# Substitutions in a minibinder against a DUF669 domain-containing protein

Target, a DUF669 domain-containing protein: MSSAFEQLGTEALGFNSEVVAEVKEFTLLPAGVYPFVITNVEKGYTDVATAKIPANTPKAVITLEADGGDQGKNKVTERLYWIPSMMWKVSNVFIATGLAKPGEKFMANPDLLIGKTGQFELSHRLYEKNDGTQGTANEIKKFIQPKDDSFGGF

Starting binder: NLFKNISEEDLNQFITLFKEYKSKSKKYGVSGKIASMSLDEVLKLISGMSKDKFDELFDMMKSDMEAMEYMQALKAQ

Predicted complex (target, then binder):
């Protein structure tokens, strides 16, 4: 181990010091609309059943990177289930990425989502901490349908 | 501790979501095994879960609620 890992105080570093490049990420973005890119798609099947989603239902876990500009980037996940009761949610992602249009038949193959971009709205989910105060976490509120491209959209 | 793969923050979020899930399931007349569990029962269920299984259950309850709300919106049309 280098001595750099053992510097824990307020001692200044010299200008010729070797340091590990650090990236600070926001763990919580303000509520609002952000551009995203889908960086990963993992297919699988559900293990347990809930009221609306049976066990052994085809699923995809997608990872989206939100671009918060000056506030940095953050990663969120969306889980999609291939069952009629949840196909509206699958459709919303394909529409947001421009792979489908409302009312259009489309191939709902989640592998097509890798690398696609779009916009979504993030919000805050509130929860109660052990001390009774409020905690917050990011969640996807909705995916945004691409707007009018009558002016060229390129 | 008792929740090997589940952080305190994850657990707090889960408890909040579970209470909401039970309330909405009752509101919309939806029954199921998870919705009928007590808090003690569901905490025992998740205590043995891997992180991946915990995350899946958490999201499946969220998705159930989204489906419930989506169906209500369609009925209101």
């Amino acid at each position: 181990m280098s001595s750099a890992f053992e510097q824990l105080g307020t001692e200044a570093l010299g200008f010729n010091s070797e340091v590990v490049a650090e990236v600070k990420e926001f763990t919580l973005l303000p509520a609002g609309v952000y551009p995203f890119v889908i960086t990963n798609v993992e297919k699988g099947y559900t293990d347990v059943a809930t009221a609306k989603i049976p066990a052994n239902t085809p699923k995809a876990v997608i990872t989206l990177e939100a671009d918060g500009g000056d506030q940095g980037k953050n990663k969120v996940t969306e889980r999609l289930y291939w069952i009629p009761s949840m196909m509206w949610k699958v459709s919303n992602v394909f529409i947001a990425t421009g792979l489908a249009k409302p009312g259009e038949k489309f191939m709902a193959n989640p592998d097509l989502l890798i690398g696609k971009t779009g916009q979504f709205e993030l919000s805050h989910r509130l929860y109660e901490k052990n001390d009774g105060t409020q905690g917050t976490a990011n969640e996807i509120k909705k995916f945004i349908q691409p707007k009018d491209d009558s002016f060229g959209g390129f | 501790n008792l929740f090997k793969n589940i952080s305190e923050e994850d657990l707090n979020q889960f408890i909040t979501l579970f209470k909401e899930y039970k309330s909405k399931s009752k509101k919309y007349g939806v029954s199921g095994k998870i919705a009928s569990m007590s808090l003690d029962e569901v905490l025992k269920l998740i205590s043995g879960m891997s992180k991946d299984k915990f995350d899946e259950l958490f999201d499946m309850m969220k998705s159930d609620m989204e489906a419930m709300e989506y169906m209500q919106a369609l009925k209101a049309q």

Nothing here is measured: every structure and every effect on binding is a computed prediction.

Variant 1. S63V is likely a setback. In the starting binder, the first parent sequence, S63 on helix 3 rests against target Y81 and M86. Valine keeps M86 but exchanges Y81 for target I53 and K89, while binder M60 loses touch with target V48. A side chain that branches next to the backbone may fit this helical site poorly. Serine stays.

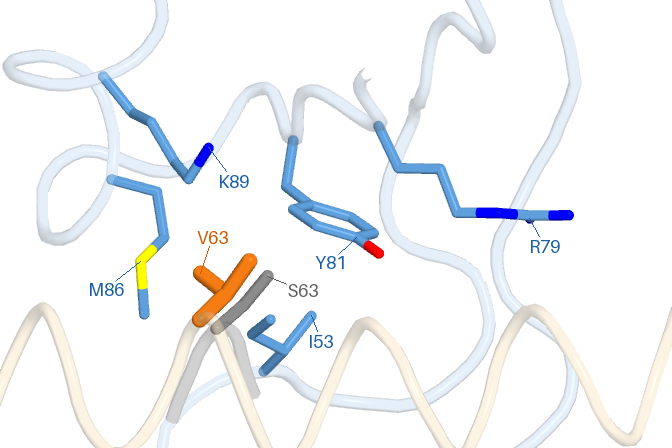
S63V, with the old side chain in gray, the new one in orange, and target I53, R79, Y81, M86 and K89 in blue. These views use one predicted model apiece and draw its polar contacts as dashes; the text goes by what most predictions agree on, which may be fewer bonds.

Variant 2. Once Q13R is made, the binder is expected to grip the target about as tightly as the parent sequence does. Glutamine and arginine at this helix 1 position both lie against target Y127, and the added charge finds no partner. Either side chain seems able to cover the aromatic ring, and the substitution is not kept.

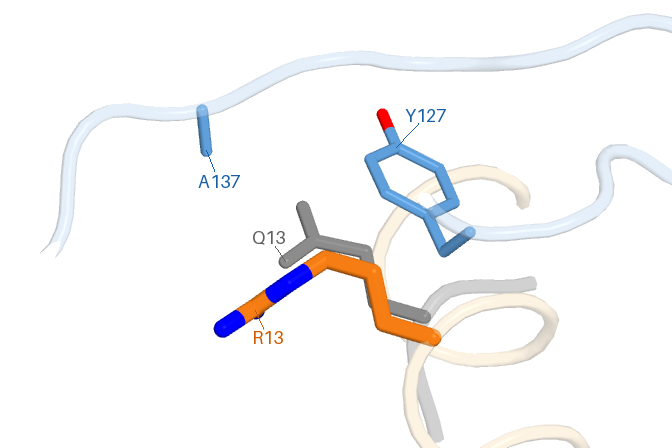
Q13R with target Y127 and A137.

Variant 3. With D52T+D64Q, both on helix 3, predicted binding deteriorates sharply. In the parent sequence, D52 only grazes target R79, whereas D64 hydrogen-bonds to target T50 and to the backbone of A51 and K52. The variant cannot be placed reliably on the target, so its contacts are unknown. Disturbing the hold of D64 on that loop is a plausible cause, though D52T may contribute. Both are dropped.

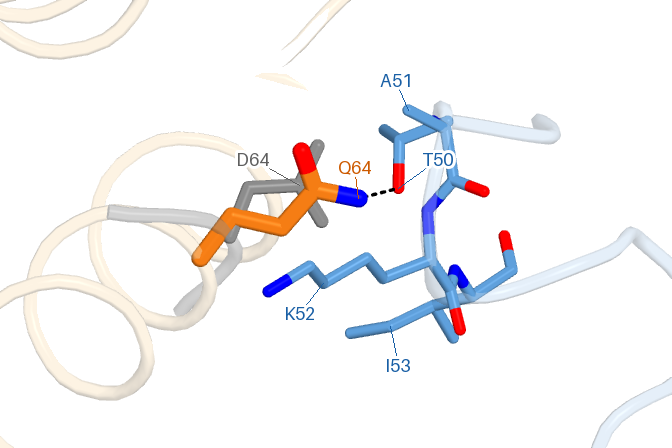
D64Q with target T50, A51, K52 and I53.

Variant 4. The prediction for E56R+L57R is a setback. On helix 3, E56 forms a salt bridge with target K59 but sits near the like charge of target D47, and L57 brushes target V48 and T50. Both arginines pair with D47, and R57 also leans on V48, but R56 now faces the positive K59. Binder D59, M60 and S63 lose their respective contacts with target Y81, A49 and M86. The new salt bridges apparently fail to repay these costs, and the parent sequence stands.

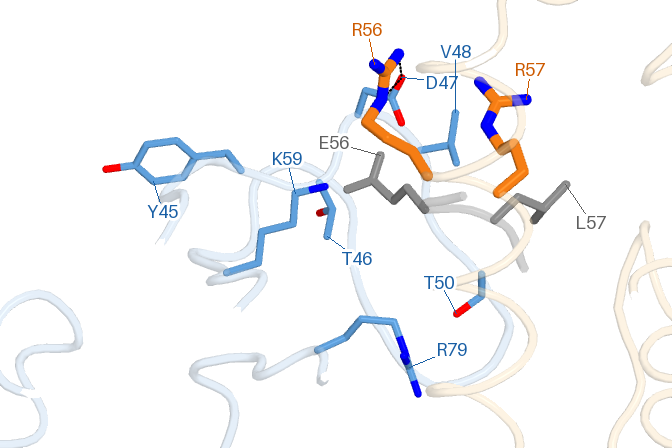
E56R+L57R with target D47, V48, T50, K59 and their neighbors.

Variant 5. The modelled grip of the L17W+K53E variant loosens greatly. L17 on helix 1 makes only glancing contact with target R125, as does K53 on helix 3 with target D47. No dependable complex emerges for the variant, so contacts cannot explain the loss. Tryptophan might be too bulky, or glutamate might repel D47. Neither is retained.

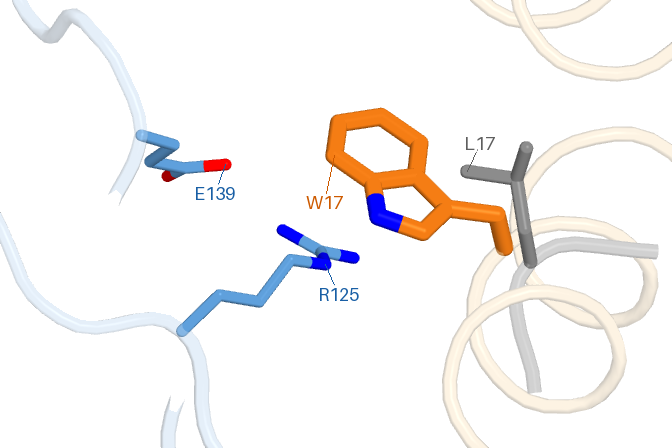
L17W with target R125 and E139.

Variant 6. N12T+S31M likely makes a poorer binder than the parent sequence. N12 on helix 1 sits against target Y127 and K129, while threonine only skims Y127, E128 and N130. In a binder loop, S31 grazes target A51, and methionine finds no lasting contact. The thinner packing at position 12 may be responsible, but the two effects cannot be separated. The pair is set aside.

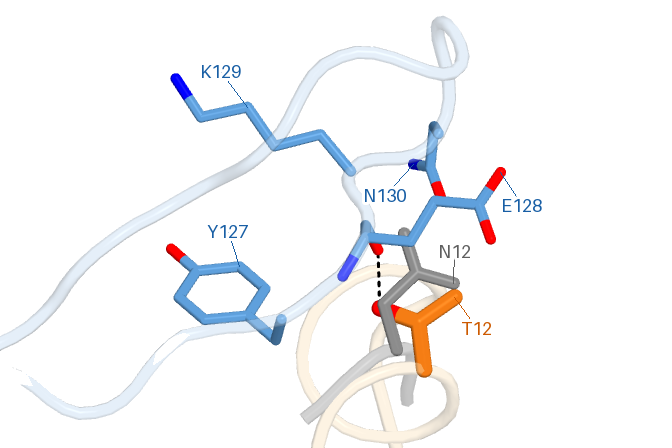
N12T with target Y127, E128, K129 and N130.

Variant 7. N12Q is likely a wash. Glutamine preserves the packing against target Y127 and K129 and extends it to N130, while binder V30 loses contact with target K52. The position seems to accept an amide side chain of either length, with no net benefit from the longer reach. N12 remains.

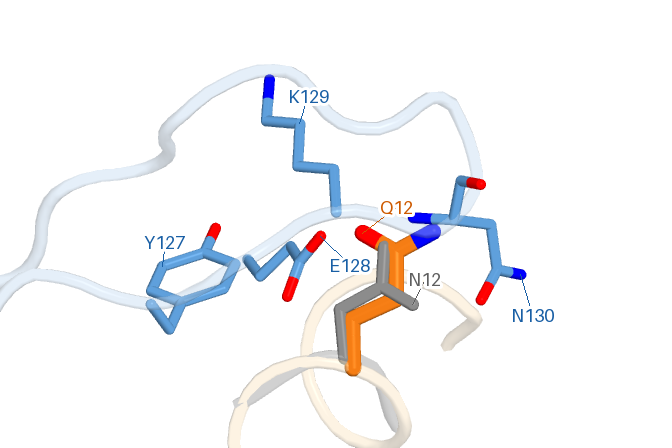
N12Q with target Y127, E128, K129 and N130.

Variant 8. Once G29K+S63Q is made, the binder is predicted to hold the target about as firmly as the parent sequence does. Loop position 29 has no persistent contact as either residue. Q63 keeps the packing of serine against target Y81 and M86, reaches K89 and hydrogen-bonds to the backbone of R79. These additions bring no evident gain, but they suggest that size alone is not the trouble with valine in variant 1. The parent sequence is unchanged.

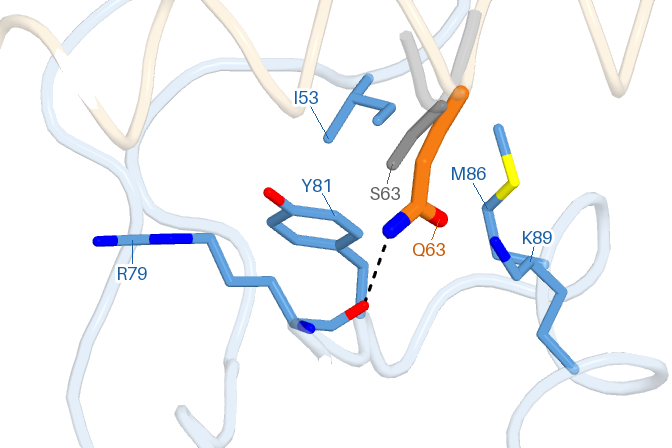
S63Q with target I53, R79, Y81, M86 and K89.

Variant 9. With L45Y+D59A, predicted binding improves. On helix 2, L45 has no stable contact, and tyrosine just reaches target V48. On helix 3, alanine keeps the packing of D59 against target R79 but gives up its hydrogen bond to Y81. Partly burying a carboxylate may cost more than that bond returns, or the tyrosine may help; the contacts do not settle which. Both substitutions enter the parent sequence.

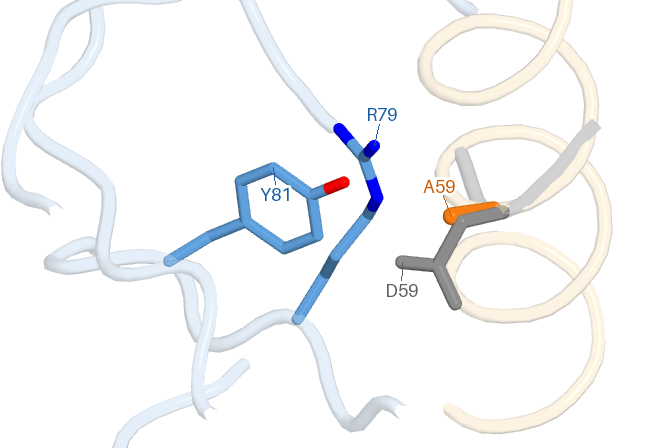
D59A with target R79 and Y81.

Variant 10. D52E+D64E amounts to a predicted setback. Binder position 52 still only brushes target R79. E64 keeps the hydrogen bonds to target T50 and the backbone of A51 and K52, but its packing shifts from A51 toward I53 and M86. Binder S63 loses target M86, A67 moves from target K52 to M86, and E66 approaches the like charge of target E78. Both substitutions conserve charge, so the extra length, probably at position 64, seems to unsettle the fit. Both aspartates stay.

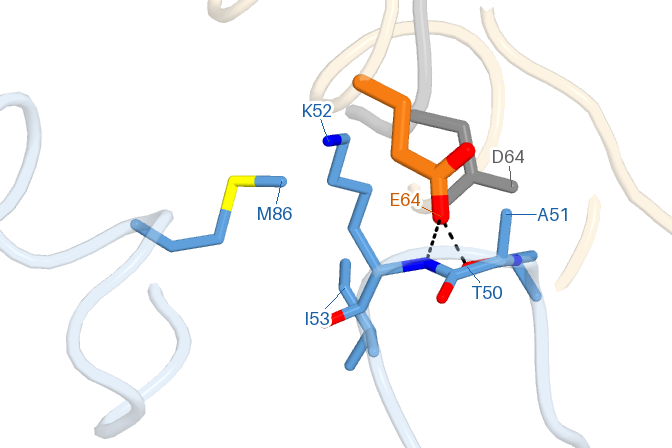
D64E with target T50, A51, K52, I53 and M86.

Variant 11. The computed grip of the K53Y+M60Y variant loosens markedly. M60 on helix 3 nestles among target T46, V48, A49, T50, I53 and Y81, whereas tyrosine merely skims T50 and A51. Binder D64 also loses its hydrogen bond to T50. Y53 settles against V48, and binder D52 and E56 gain salt bridges to target K59 and R79, respectively, without making up the loss. A rigid ring probably cannot enter the space that flexible methionine fills. The pair is discarded.

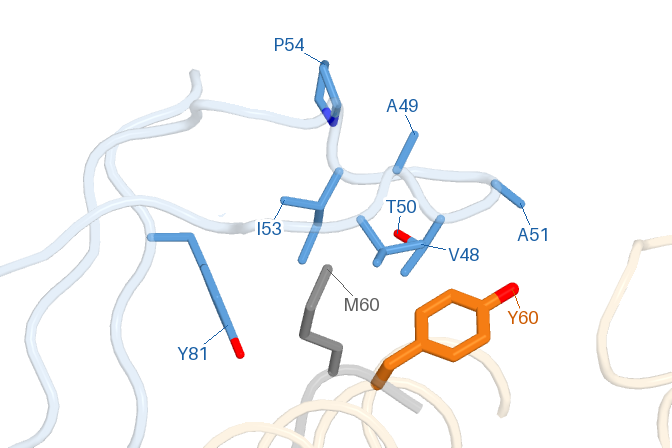
M60Y with target V48, A49, T50, A51, I53, P54 and Y81.

Variant 12. A67L likely gives a better binder than the parent sequence. Alanine at this helix 3 position touches only target K52. Leucine keeps that contact and extends to target S85 and M86, although binder D64 loses some packing against T50 and A51. A larger nonpolar side chain that is well suited to a helix probably buries more of this surface. L67 is carried forward.

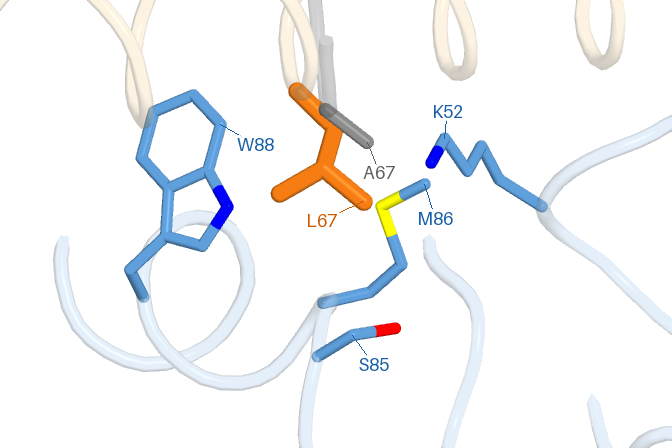
A67L with target K52, S85, M86 and W88.

Variant 13. With K62L, predicted binding deteriorates relative to the parent sequence. K62 on helix 3 forms a salt bridge with target E139, which leucine gives up for packing against target R125. In this charged patch, a complementary charge appears to be worth more than nonpolar contact. Lysine is retained.

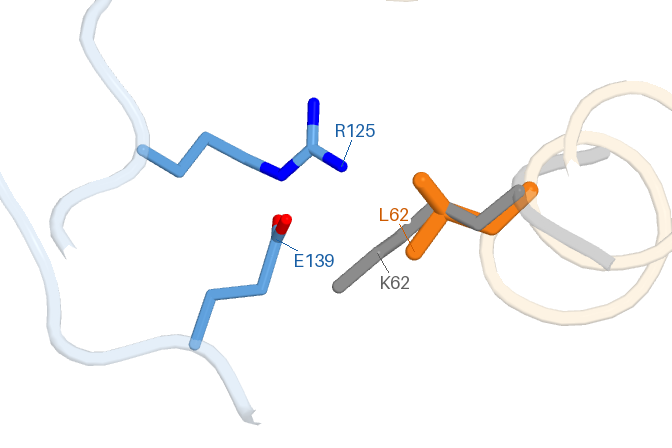
K62L with target R125 and E139.

Variant 14. The expected result of L17V+K53S is a setback. V17 rests against target R125, which leucine only grazes, and S53 hydrogen-bonds to target D47, where lysine has no lasting contact in this parent sequence. Binder N12 and Y21 gain hydrogen bonds to target N130 and the A51 backbone, respectively, but N12 loses its packing against target K129, and S63 against M86. This mix of gains and losses does not clearly explain the result. Neither substitution is kept.

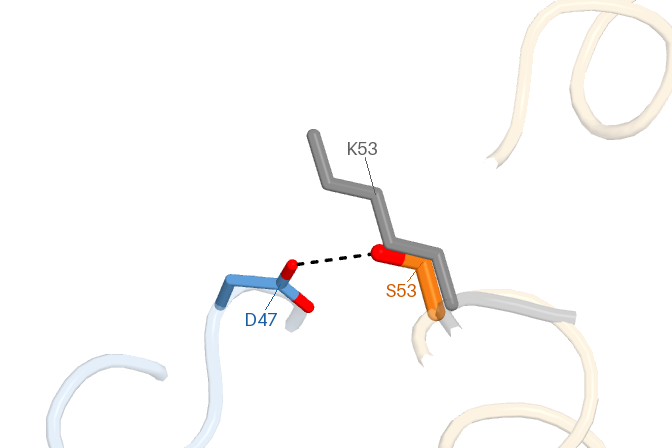
K53S with target D47.

Variant 15. The predicted grip of the M49F+F58Y variant tightens. M49, in the loop before helix 3, has no stable contact, but phenylalanine lies against target V48. Binder K53 and L57 close in on V48 too, and K53 also meets target D47. Position 58 on helix 3 only brushes target R125 with either ring. A nonpolar cluster around V48 is the likelier explanation, though neither substitution is tested alone. Both join the parent sequence.

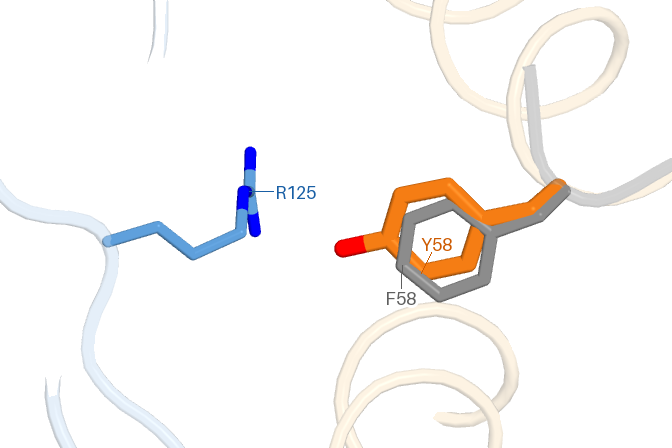
F58Y with target R125.

Variant 16. D64Y likely makes a far poorer binder than the parent sequence. D64 hydrogen-bonds to target T50 and the backbone of A51 and K52, and with tyrosine in its place no trustworthy binding arrangement is found. A compact carboxylate is well suited to accepting hydrogen bonds from a loop, a role that a bulky phenol presumably cannot fill. Here the loss traces to position 64 alone, which supports the reading of variants 3 and 10. D64 stays.

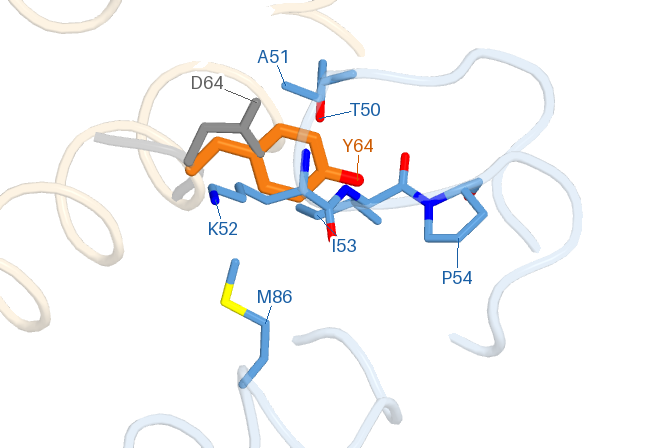
D64Y, laid onto the pose of the parent sequence, with target T50, A51, K52, I53, P54 and M86.

Variant 17. K53N+L67S is likely a setback. K53 lies against target D47 and V48, while asparagine only grazes D47. Serine at position 67 still touches target K52 and M86 but no longer reaches S85. Binder F49 and L57 also lose target V48, and V30 loses target K52. The shorter polar side chains probably thin the packing at both ends of helix 3, and neither is adopted.

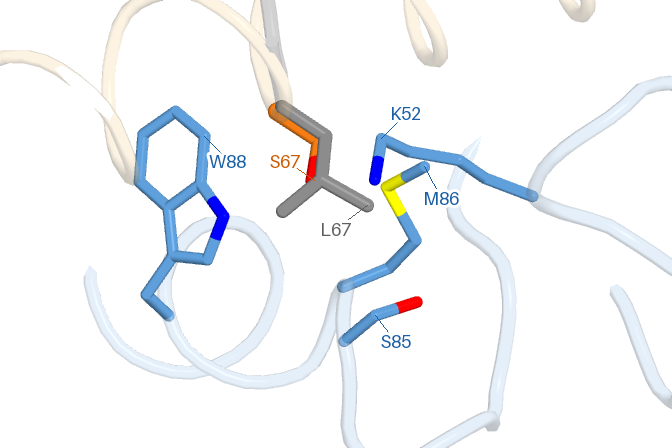
L67S with target K52, S85, M86 and W88.

The best design overall is variant 15, which carries L45Y+M49F+F58Y+D59A+A67L and is predicted to bind far better than the starting binder.

Final sequence: NLFKNISEEDLNQFITLFKEYKSKSKKYGVSGKIASMSLDEVLKYISGFSKDKFDELYAMMKSDMELMEYMQALKAQ

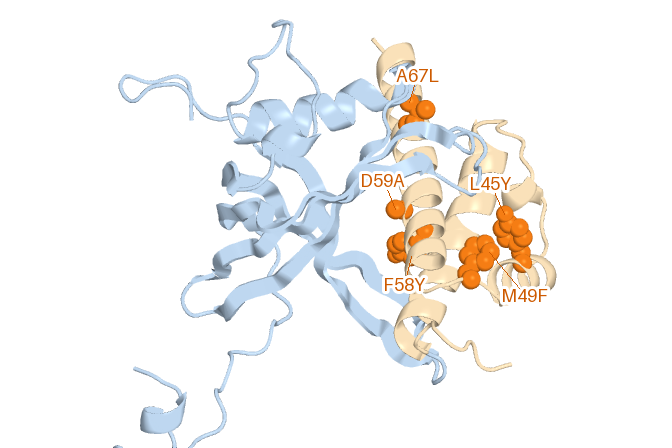
The final complex, with the target in pale blue, the binder in pale orange, and the side chains that differ from the start as orange spheres.

Against this target, the predictions favor a binder whose helix 3 holds the loop running from target D47 to I53. Binder position 64 is best served by aspartate, which hydrogen-bonds to that loop, and position 60 by a flexible nonpolar side chain such as methionine, fitted between the loop and target Y81. Leucine at 67 adds packing against target S85 and M86, while binder F49, K53 and L57 gather around target V48. F49 with Y58, and Y45 with A59, are supported only as pairs.

Around this core, the predictions favor complementary charges: binder K62 with target E139 and, in the final model, binder D52 with target R79, E56 with K59 and R79, E66 with K89, and E20 with R125. Helix 1 covers target Y127 to N130 and tolerates glutamine at 12 or arginine at 13. Position 63 appears to accept serine or glutamine.

The predictions disfavor replacing D64, putting valine at 63, or trading the charge at 62 for leucine. On the less direct evidence of paired substitutions, they also disfavor tyrosine at 60, arginines at 56 and 57, threonine at 12, and short polar residues at 53 and 67. Extra hydrogen bonds or salt bridges do not by themselves improve predicted binding, particularly when nearby packing is lost.